The target is a DUF6686 family protein from Cytophagales.

Target sequence: MSNSLQLIEQNDFAYSAQCQKTSHLQMSFGNVSLMMTPKEFSLLKKHVQDTLINIKDIRCPHCRDIFIKTSVTNMSFLFSYDELCHMHDIMVNTLTMLEVQSILDKKE

Starting binder sequence: MSSERLRRAIRDFIRIFLEIYAATESPEKREEIREVFARHLPDYLPILYPGKSDEADYERAKNIIAAVSQ

A model of the two together, with the target as the first chain:
Amino acid sequence: MSNSLQLIEQNDFAYSAQCQKTSHLQMSFGNVSLMMTPKEFSLLKKHVQDTLINIKDIRCPHCRDIFIKTSVTNMSFLFSYDELCHMHDIMVNTLTMLEVQSILDKKE
Amino acid sequence: MSSERLRRAIRDFIRIFLEIYAATESPEKREEIREVFARHLPDYLPILYPGKSDEADYERAKNIIAAVSQ
Repeated sequence: MSNSLQLIEQNDFAYSAQCQKTSHLQMSFGNVSLMMTPKEFSLLKKHVQDTLINIKDIRCPHCRDIFIKTSVTNMSFLFSYDELCHMHDIMVNTLTMLEVQSILDKKE
Repeated sequence: MSSERLRRAIRDFIRIFLEIYAATESPEKREEIREVFARHLPDYLPILYPGKSDEADYERAKNIIAAVSQ
């Protein structure tokens, strides 16, 4: 439970939120919660995107056969193609909305 | 199946853009917002290219974002 978190984006797989105190981003899926700086979030999004670009043949889009390494040496996430696409959608929309909010908060 | 969901993501992206653009009064902020959406739209390409129908939705989205700058 984190009352300081503001939901940013949500789909059937995952959601993202921002801590209003620290501006750190949370991304949650299944029973996993990742708390990252905006820079770390952007780097993970780029990694997810690069992984999707390099998939040449999608034989089983529901099969969890795609590894995403974490900063923890002995831990990787295992996603299906469909799950990774949903994750990517959330990350793109999150970064987009953060930039939009920054623009709207500016003084003219 | 996943193509249909990805197509919906593009449509939602554009719907959100149009709502925010219309609600923003400052011309300078409107242009900055348009540029943000235009810069992020290509991030959907890795998800779209296997599906032929997704290209049409992508191109329409690109044209909508470009057209509102007038």

Every structure and outcome here is a model's prediction, and none comes from an experiment.

Problem: The starting binder is our reference, the best design so far. Its Arg5 rests against target His86, while its Asp43 forms a salt bridge with target Lys45 and touches Gln49 and Val92. Does R5D+D43H gain or lose predicted affinity?

Solution: It loses heavily, and no reliable bound arrangement emerges. Reversing one charge and removing another may disrupt recognition, but neither change can be blamed alone.

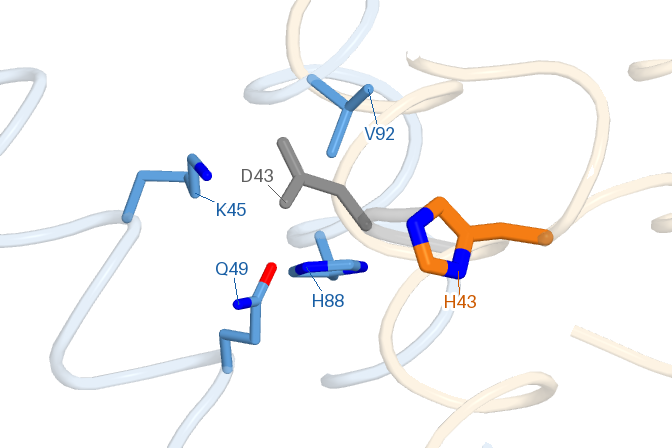
D43H, overlaid on the reference pose near target Lys45, Gln49, His88 and Val92, with the old side chain gray, the new one orange and target residues blue. Only one of the repeated predictions is pictured each time, with dashes for its possible hydrogen bonds; only those that persist from model to model count as bonds in the text.

Problem: In the binder's second helix, Arg34 makes no lasting target contact, while Tyr44 touches target Val92 and hydrogen-bonds to Asn93. In which direction does R34Q+Y44K push predicted binding?

Solution: Upward, and this design becomes the reference, carrying both changes forward. Lys44 keeps the tyrosine's contacts and adds a salt bridge with target Asp89. Gln34 stays out of contact, so the new charge pair is the likelier explanation, though the changes come together.

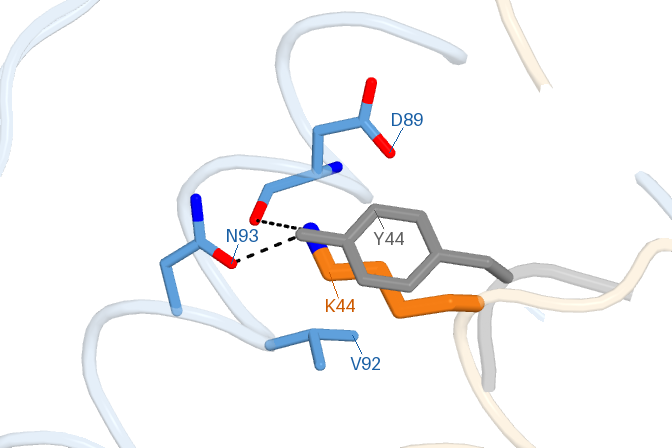
Y44K beside target Asp89, Val92 and Asn93.

Problem: Binder Glu32 lies against target Ile103 and pairs with Lys106; binder His40 touches Leu95 and Thr96 and hydrogen-bonds to Glu99. Would E32W+H40V be expected to bind less well than the reference?

Solution: Yes, far less well, with no dependable pose. Tryptophan cannot supply the salt bridge, nor valine the hydrogen bond, so either loss or both could be responsible.

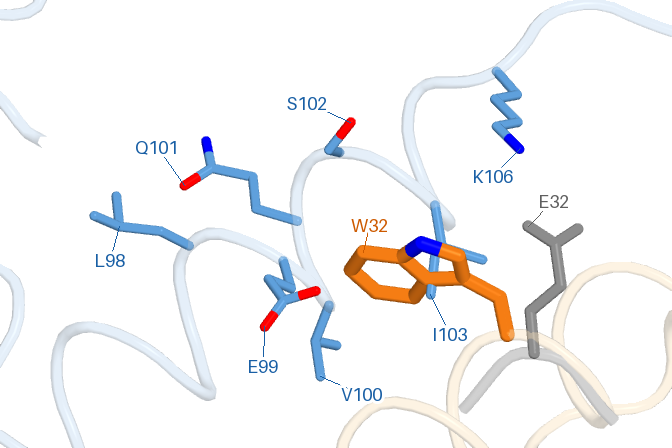
E32W, overlaid on the reference pose near target Glu99, Ile103 and Lys106.

Problem: Ser2, at the start of the binder's first helix, only grazes target Tyr81. How would you describe the predicted impact of S2P?

Solution: Negligible, most likely. Pro2 makes no persistent contact, but there is little to lose, and a helix's first turn generally tolerates proline.

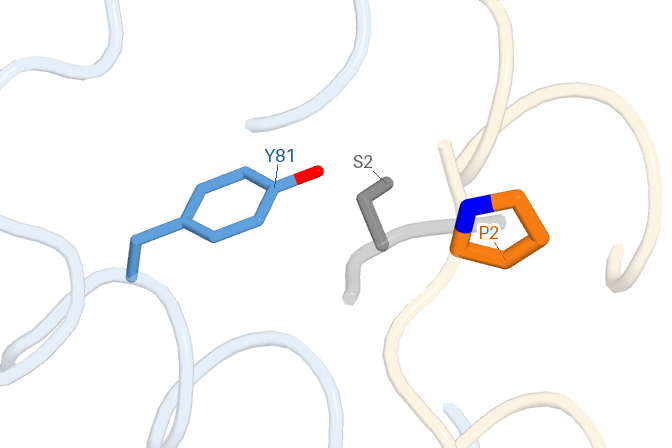
S2P beside target Tyr81.

Problem: Binder Lys44 engages target Asp89, Val92 and Asn93. Does K44F improve predicted binding, or is it a liability?

Solution: It's a severe liability, leaving no credible placement on the target. Phenylalanine offers neither lysine's charge nor the earlier tyrosine's hydroxyl, which suggests that this site needs a polar tip.

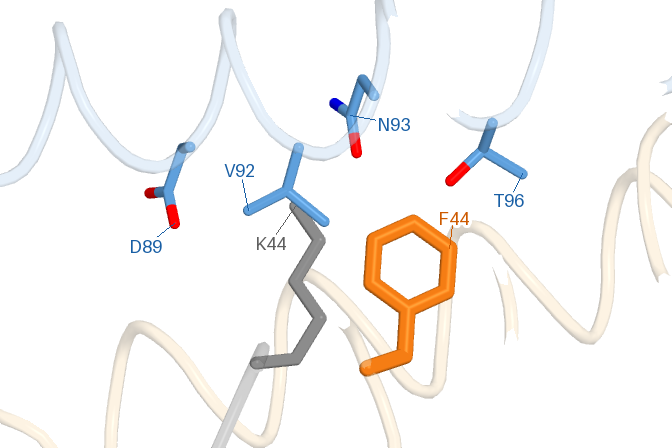
K44F, overlaid on the reference pose near target Asp89, Val92, Asn93 and Thr96.

Problem: Leu6, in the binder's first helix, has no consistent target contact in the reference. With L6H, is modelled binding tightened or loosened?

Solution: Seemingly neither, so Leu6 stays. Histidine also finds no regular partner, which probably explains why the added polarity matters so little.

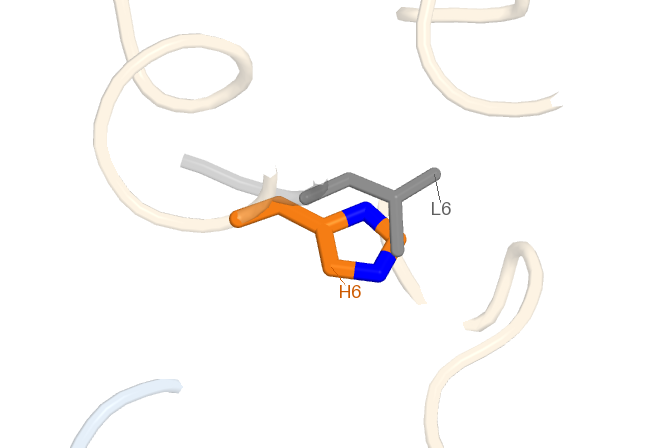
L6H, with no target residue close enough to draw.

Problem: Return to binder Ser2 and its glancing contact with target Tyr81. Tell me whether S2Y gains or loses predicted affinity.

Solution: Neither; it is essentially unchanged. Aromatic rings can stack, but Tyr2 settles against nothing on the target.

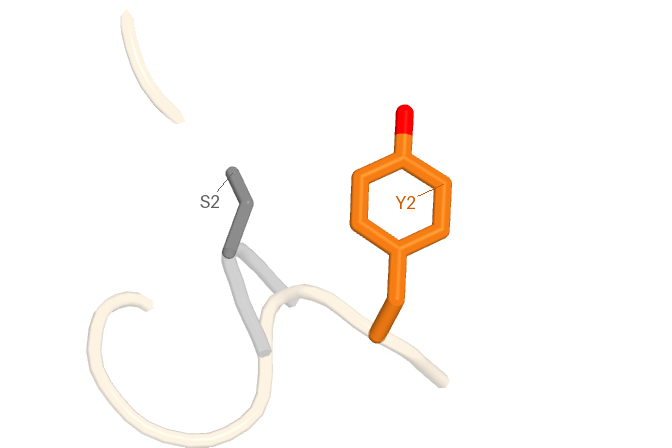
S2Y, with the reference overlaid on the new pose and no target residue near enough to show.

Problem: Binder Glu32 touches target Ile103 and forms a salt bridge with Lys106. Which way does E32V move computed binding?

Solution: Downward. Val32 still meets Ile103, but the salt bridge is gone. Hydrophobic contact alone apparently cannot replace the charge pair, a reading that also fits the earlier design containing Trp32.

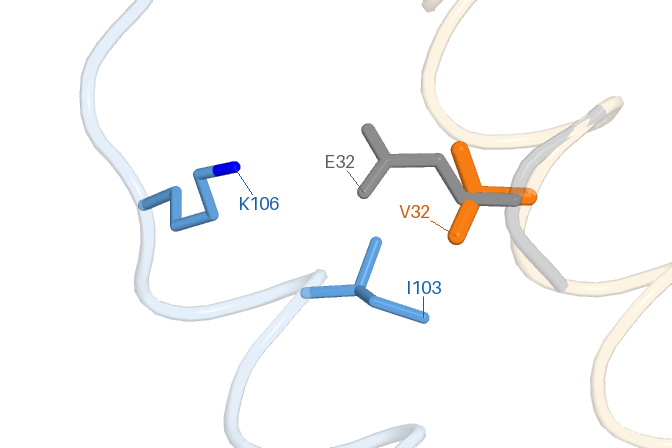
E32V beside target Ile103 and Lys106.

Problem: Binder Ser2 still just brushes target Tyr81. Would S2L be predicted to bind less well than the reference?

Solution: No, about as well. Like proline and tyrosine, leucine establishes no lasting contact, so this position seems peripheral. Ser2 remains.

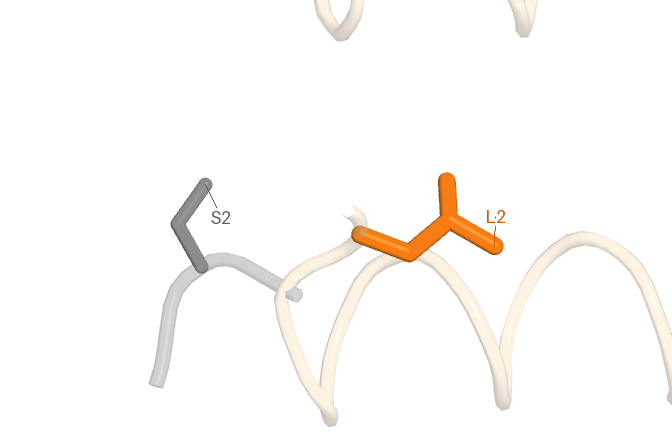
S2L, with the reference overlaid on the new pose and no target residue within drawing range.

Problem: Phe37, in the binder's second helix, leans on target Thr96 and Val100. How would you describe the modelled impact of F37H?

Solution: Negligible, most likely, and Phe37 is kept. His37 loses Val100 but holds on to Thr96. A smaller, more polar ring may fill enough of the same space.

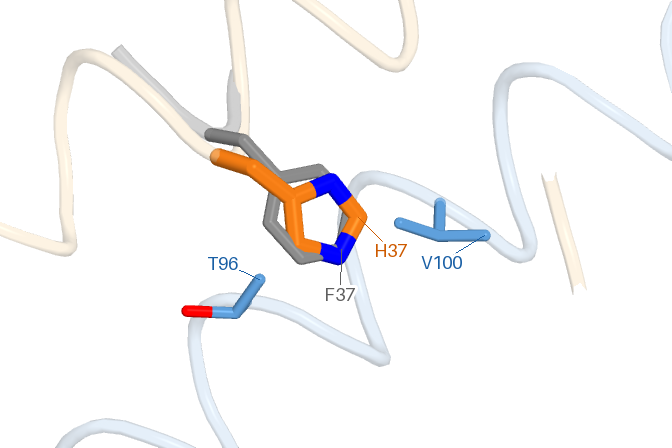
F37H beside target Thr96 and Val100.

Problem: Binder Asp43 pairs with target Lys45, hydrogen-bonds to Gln49 and touches Val92, while neighbouring Lys44 engages Asp89, Val92 and Asn93. Is D43P+K44H a predicted improvement or a liability?

Solution: It's a liability. Pro43 only skims Gln49, and His44 has no stable contact. Both salt bridges vanish, and proline may also distort the helix, so the cost cannot be divided between the changes.

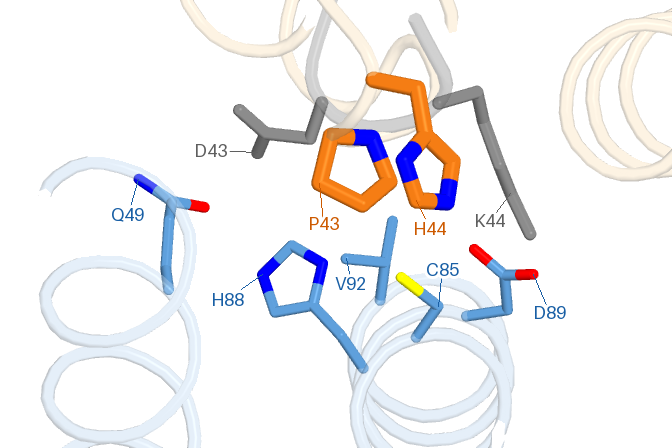
D43P+K44H near target Gln49, His88, Asp89 and Val92, with the reference overlaid on the new pose.

Problem: Binder Val36 sits against target Thr96 and Glu99, and binder Arg39 forms a salt bridge with that same glutamate. With V36N+R39Y, is predicted binding tightened or loosened?

Solution: Greatly loosened, by the look of it, with no trustworthy complex. Asparagine brings a polar group into a close-packed spot, while tyrosine adds a ring and removes a charge. This design cannot tell us which matters more.

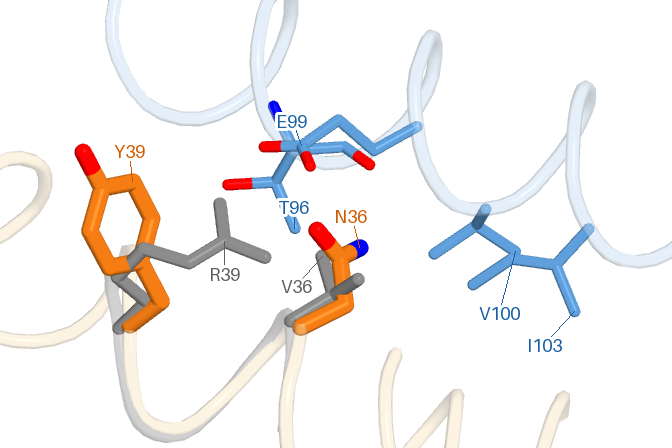
V36N+R39Y, overlaid on the reference pose near target Thr96, Glu99, Val100 and Ile103.

Problem: Binder Asp43 has its salt bridge with target Lys45, its hydrogen bond to Gln49 and its contact with Val92. Does D43S gain or lose predicted affinity?

Solution: Neither, so Asp43 stays. Ser43 hydrogen-bonds to Lys45 and Gln49 and still touches Val92. A small polar side chain seems sufficient here, even without a charge.

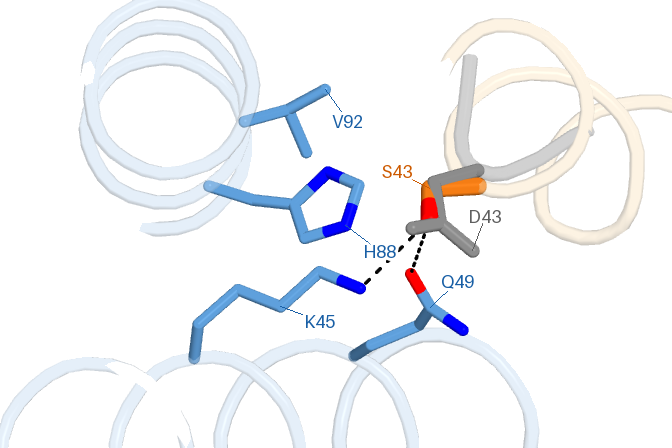
D43S beside target Lys45, Gln49, His88 and Val92.

Problem: Ser26, in a binder loop, makes faint contact with target Glu108, and binder Arg39 pairs with Glu99. In which direction does S26N+R39E push predicted binding?

Solution: Nowhere; it stays about level, and neither change is kept. Asn26 rests against Glu108, while Glu39 loses touch with the target. Binder His40 trades contact with Leu95 for packing against Glu99, and binder Ile47 picks up Cys85. Either the Arg39 salt bridge is dispensable or these gains offset its loss.

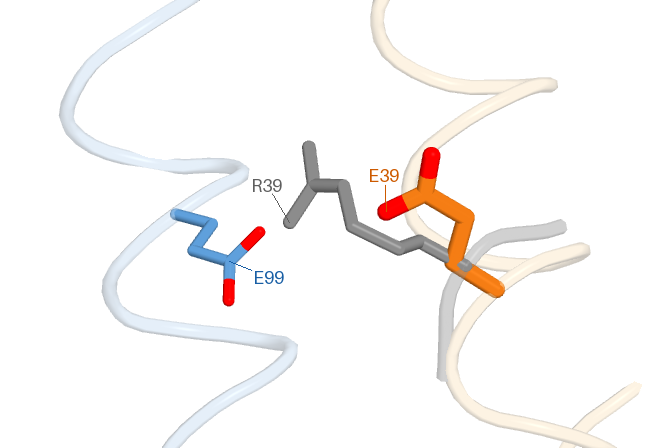
R39E beside target Glu99.

Problem: Binder Lys44 lies along target Val92 and bonds with Asp89 and Asn93. Would K44T be expected to bind less well than the reference?

Solution: Yes, less well. Thr44 retains only a light touch on Val92. Threonine is polar but probably too short to reach Asp89 or Asn93, so length appears to matter along with the tip's chemistry.

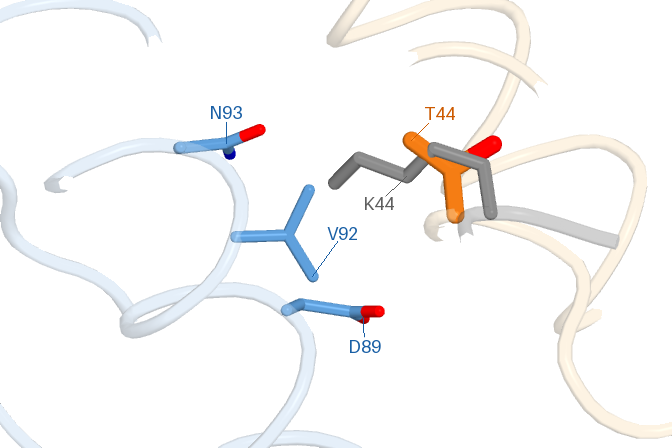
K44T beside target Asp89, Val92 and Asn93.

Problem: Pro46, in the binder's second helix, has no sustained target contact in the reference. How would you describe the predicted impact of P46A?

Solution: Positive, most likely, and this design becomes the reference. Ala46 nestles against target Ile53, and binder Ile47 now reaches Ile53 too. Alanine restores the backbone hydrogen-bond donor that proline lacks, which may let this end of the helix sit more snugly.

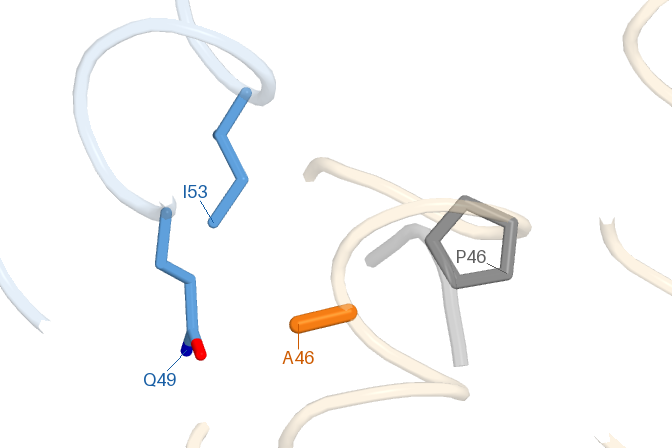
P46A beside target Gln49 and Ile53.

The best design overall carries R34Q+Y44K+P46A. It is predicted to bind far better than the starting binder, with a confidently modelled interface.

Final binder sequence: MSSERLRRAIRDFIRIFLEIYAATESPEKREEIQEVFARHLPDKLAILYPGKSDEADYERAKNIIAAVSQ

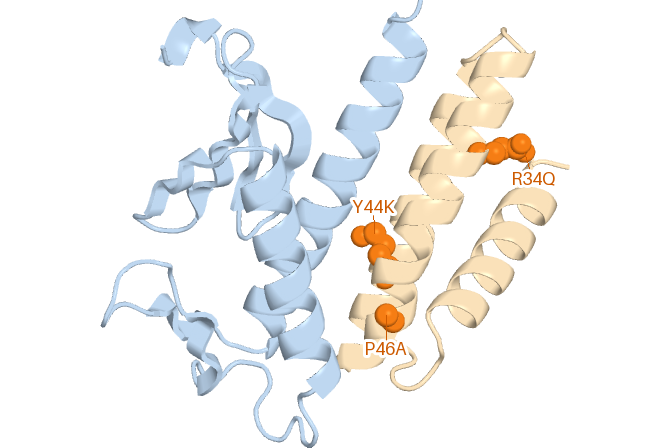
The final complex, with the target pale blue, the binder pale orange and the side chains that differ from the start as orange spheres.

So what does this target want? The predictions favor a binder whose second helix does most of the work, combining hydrophobic contact with well-placed charges. Binder position 44 does best with lysine, long enough to cross target Val92 and reach Asp89 and Asn93. Position 32 favors an acid facing target Lys106. Position 43 accepts aspartate or serine beside target Lys45 and Gln49, position 37 accepts phenylalanine or histidine against Thr96, and position 46 prefers alanine to proline beside Ile53.

Binder Val36 and His40, lying against target Thr96 and Glu99, seem worth preserving, though each is changed only as part of a pair. Binder Phe13, Ile20, Lys29, Ile33 and Ile47 also line the modelled interface but go untested. Positions 2 and 6 tolerate everything tried, and Arg39 may be replaceable.

The predictions argue against a short or purely hydrophobic side chain at 44, against trading the acid at 32 for a hydrophobic residue, and against proline in the far end of the second helix.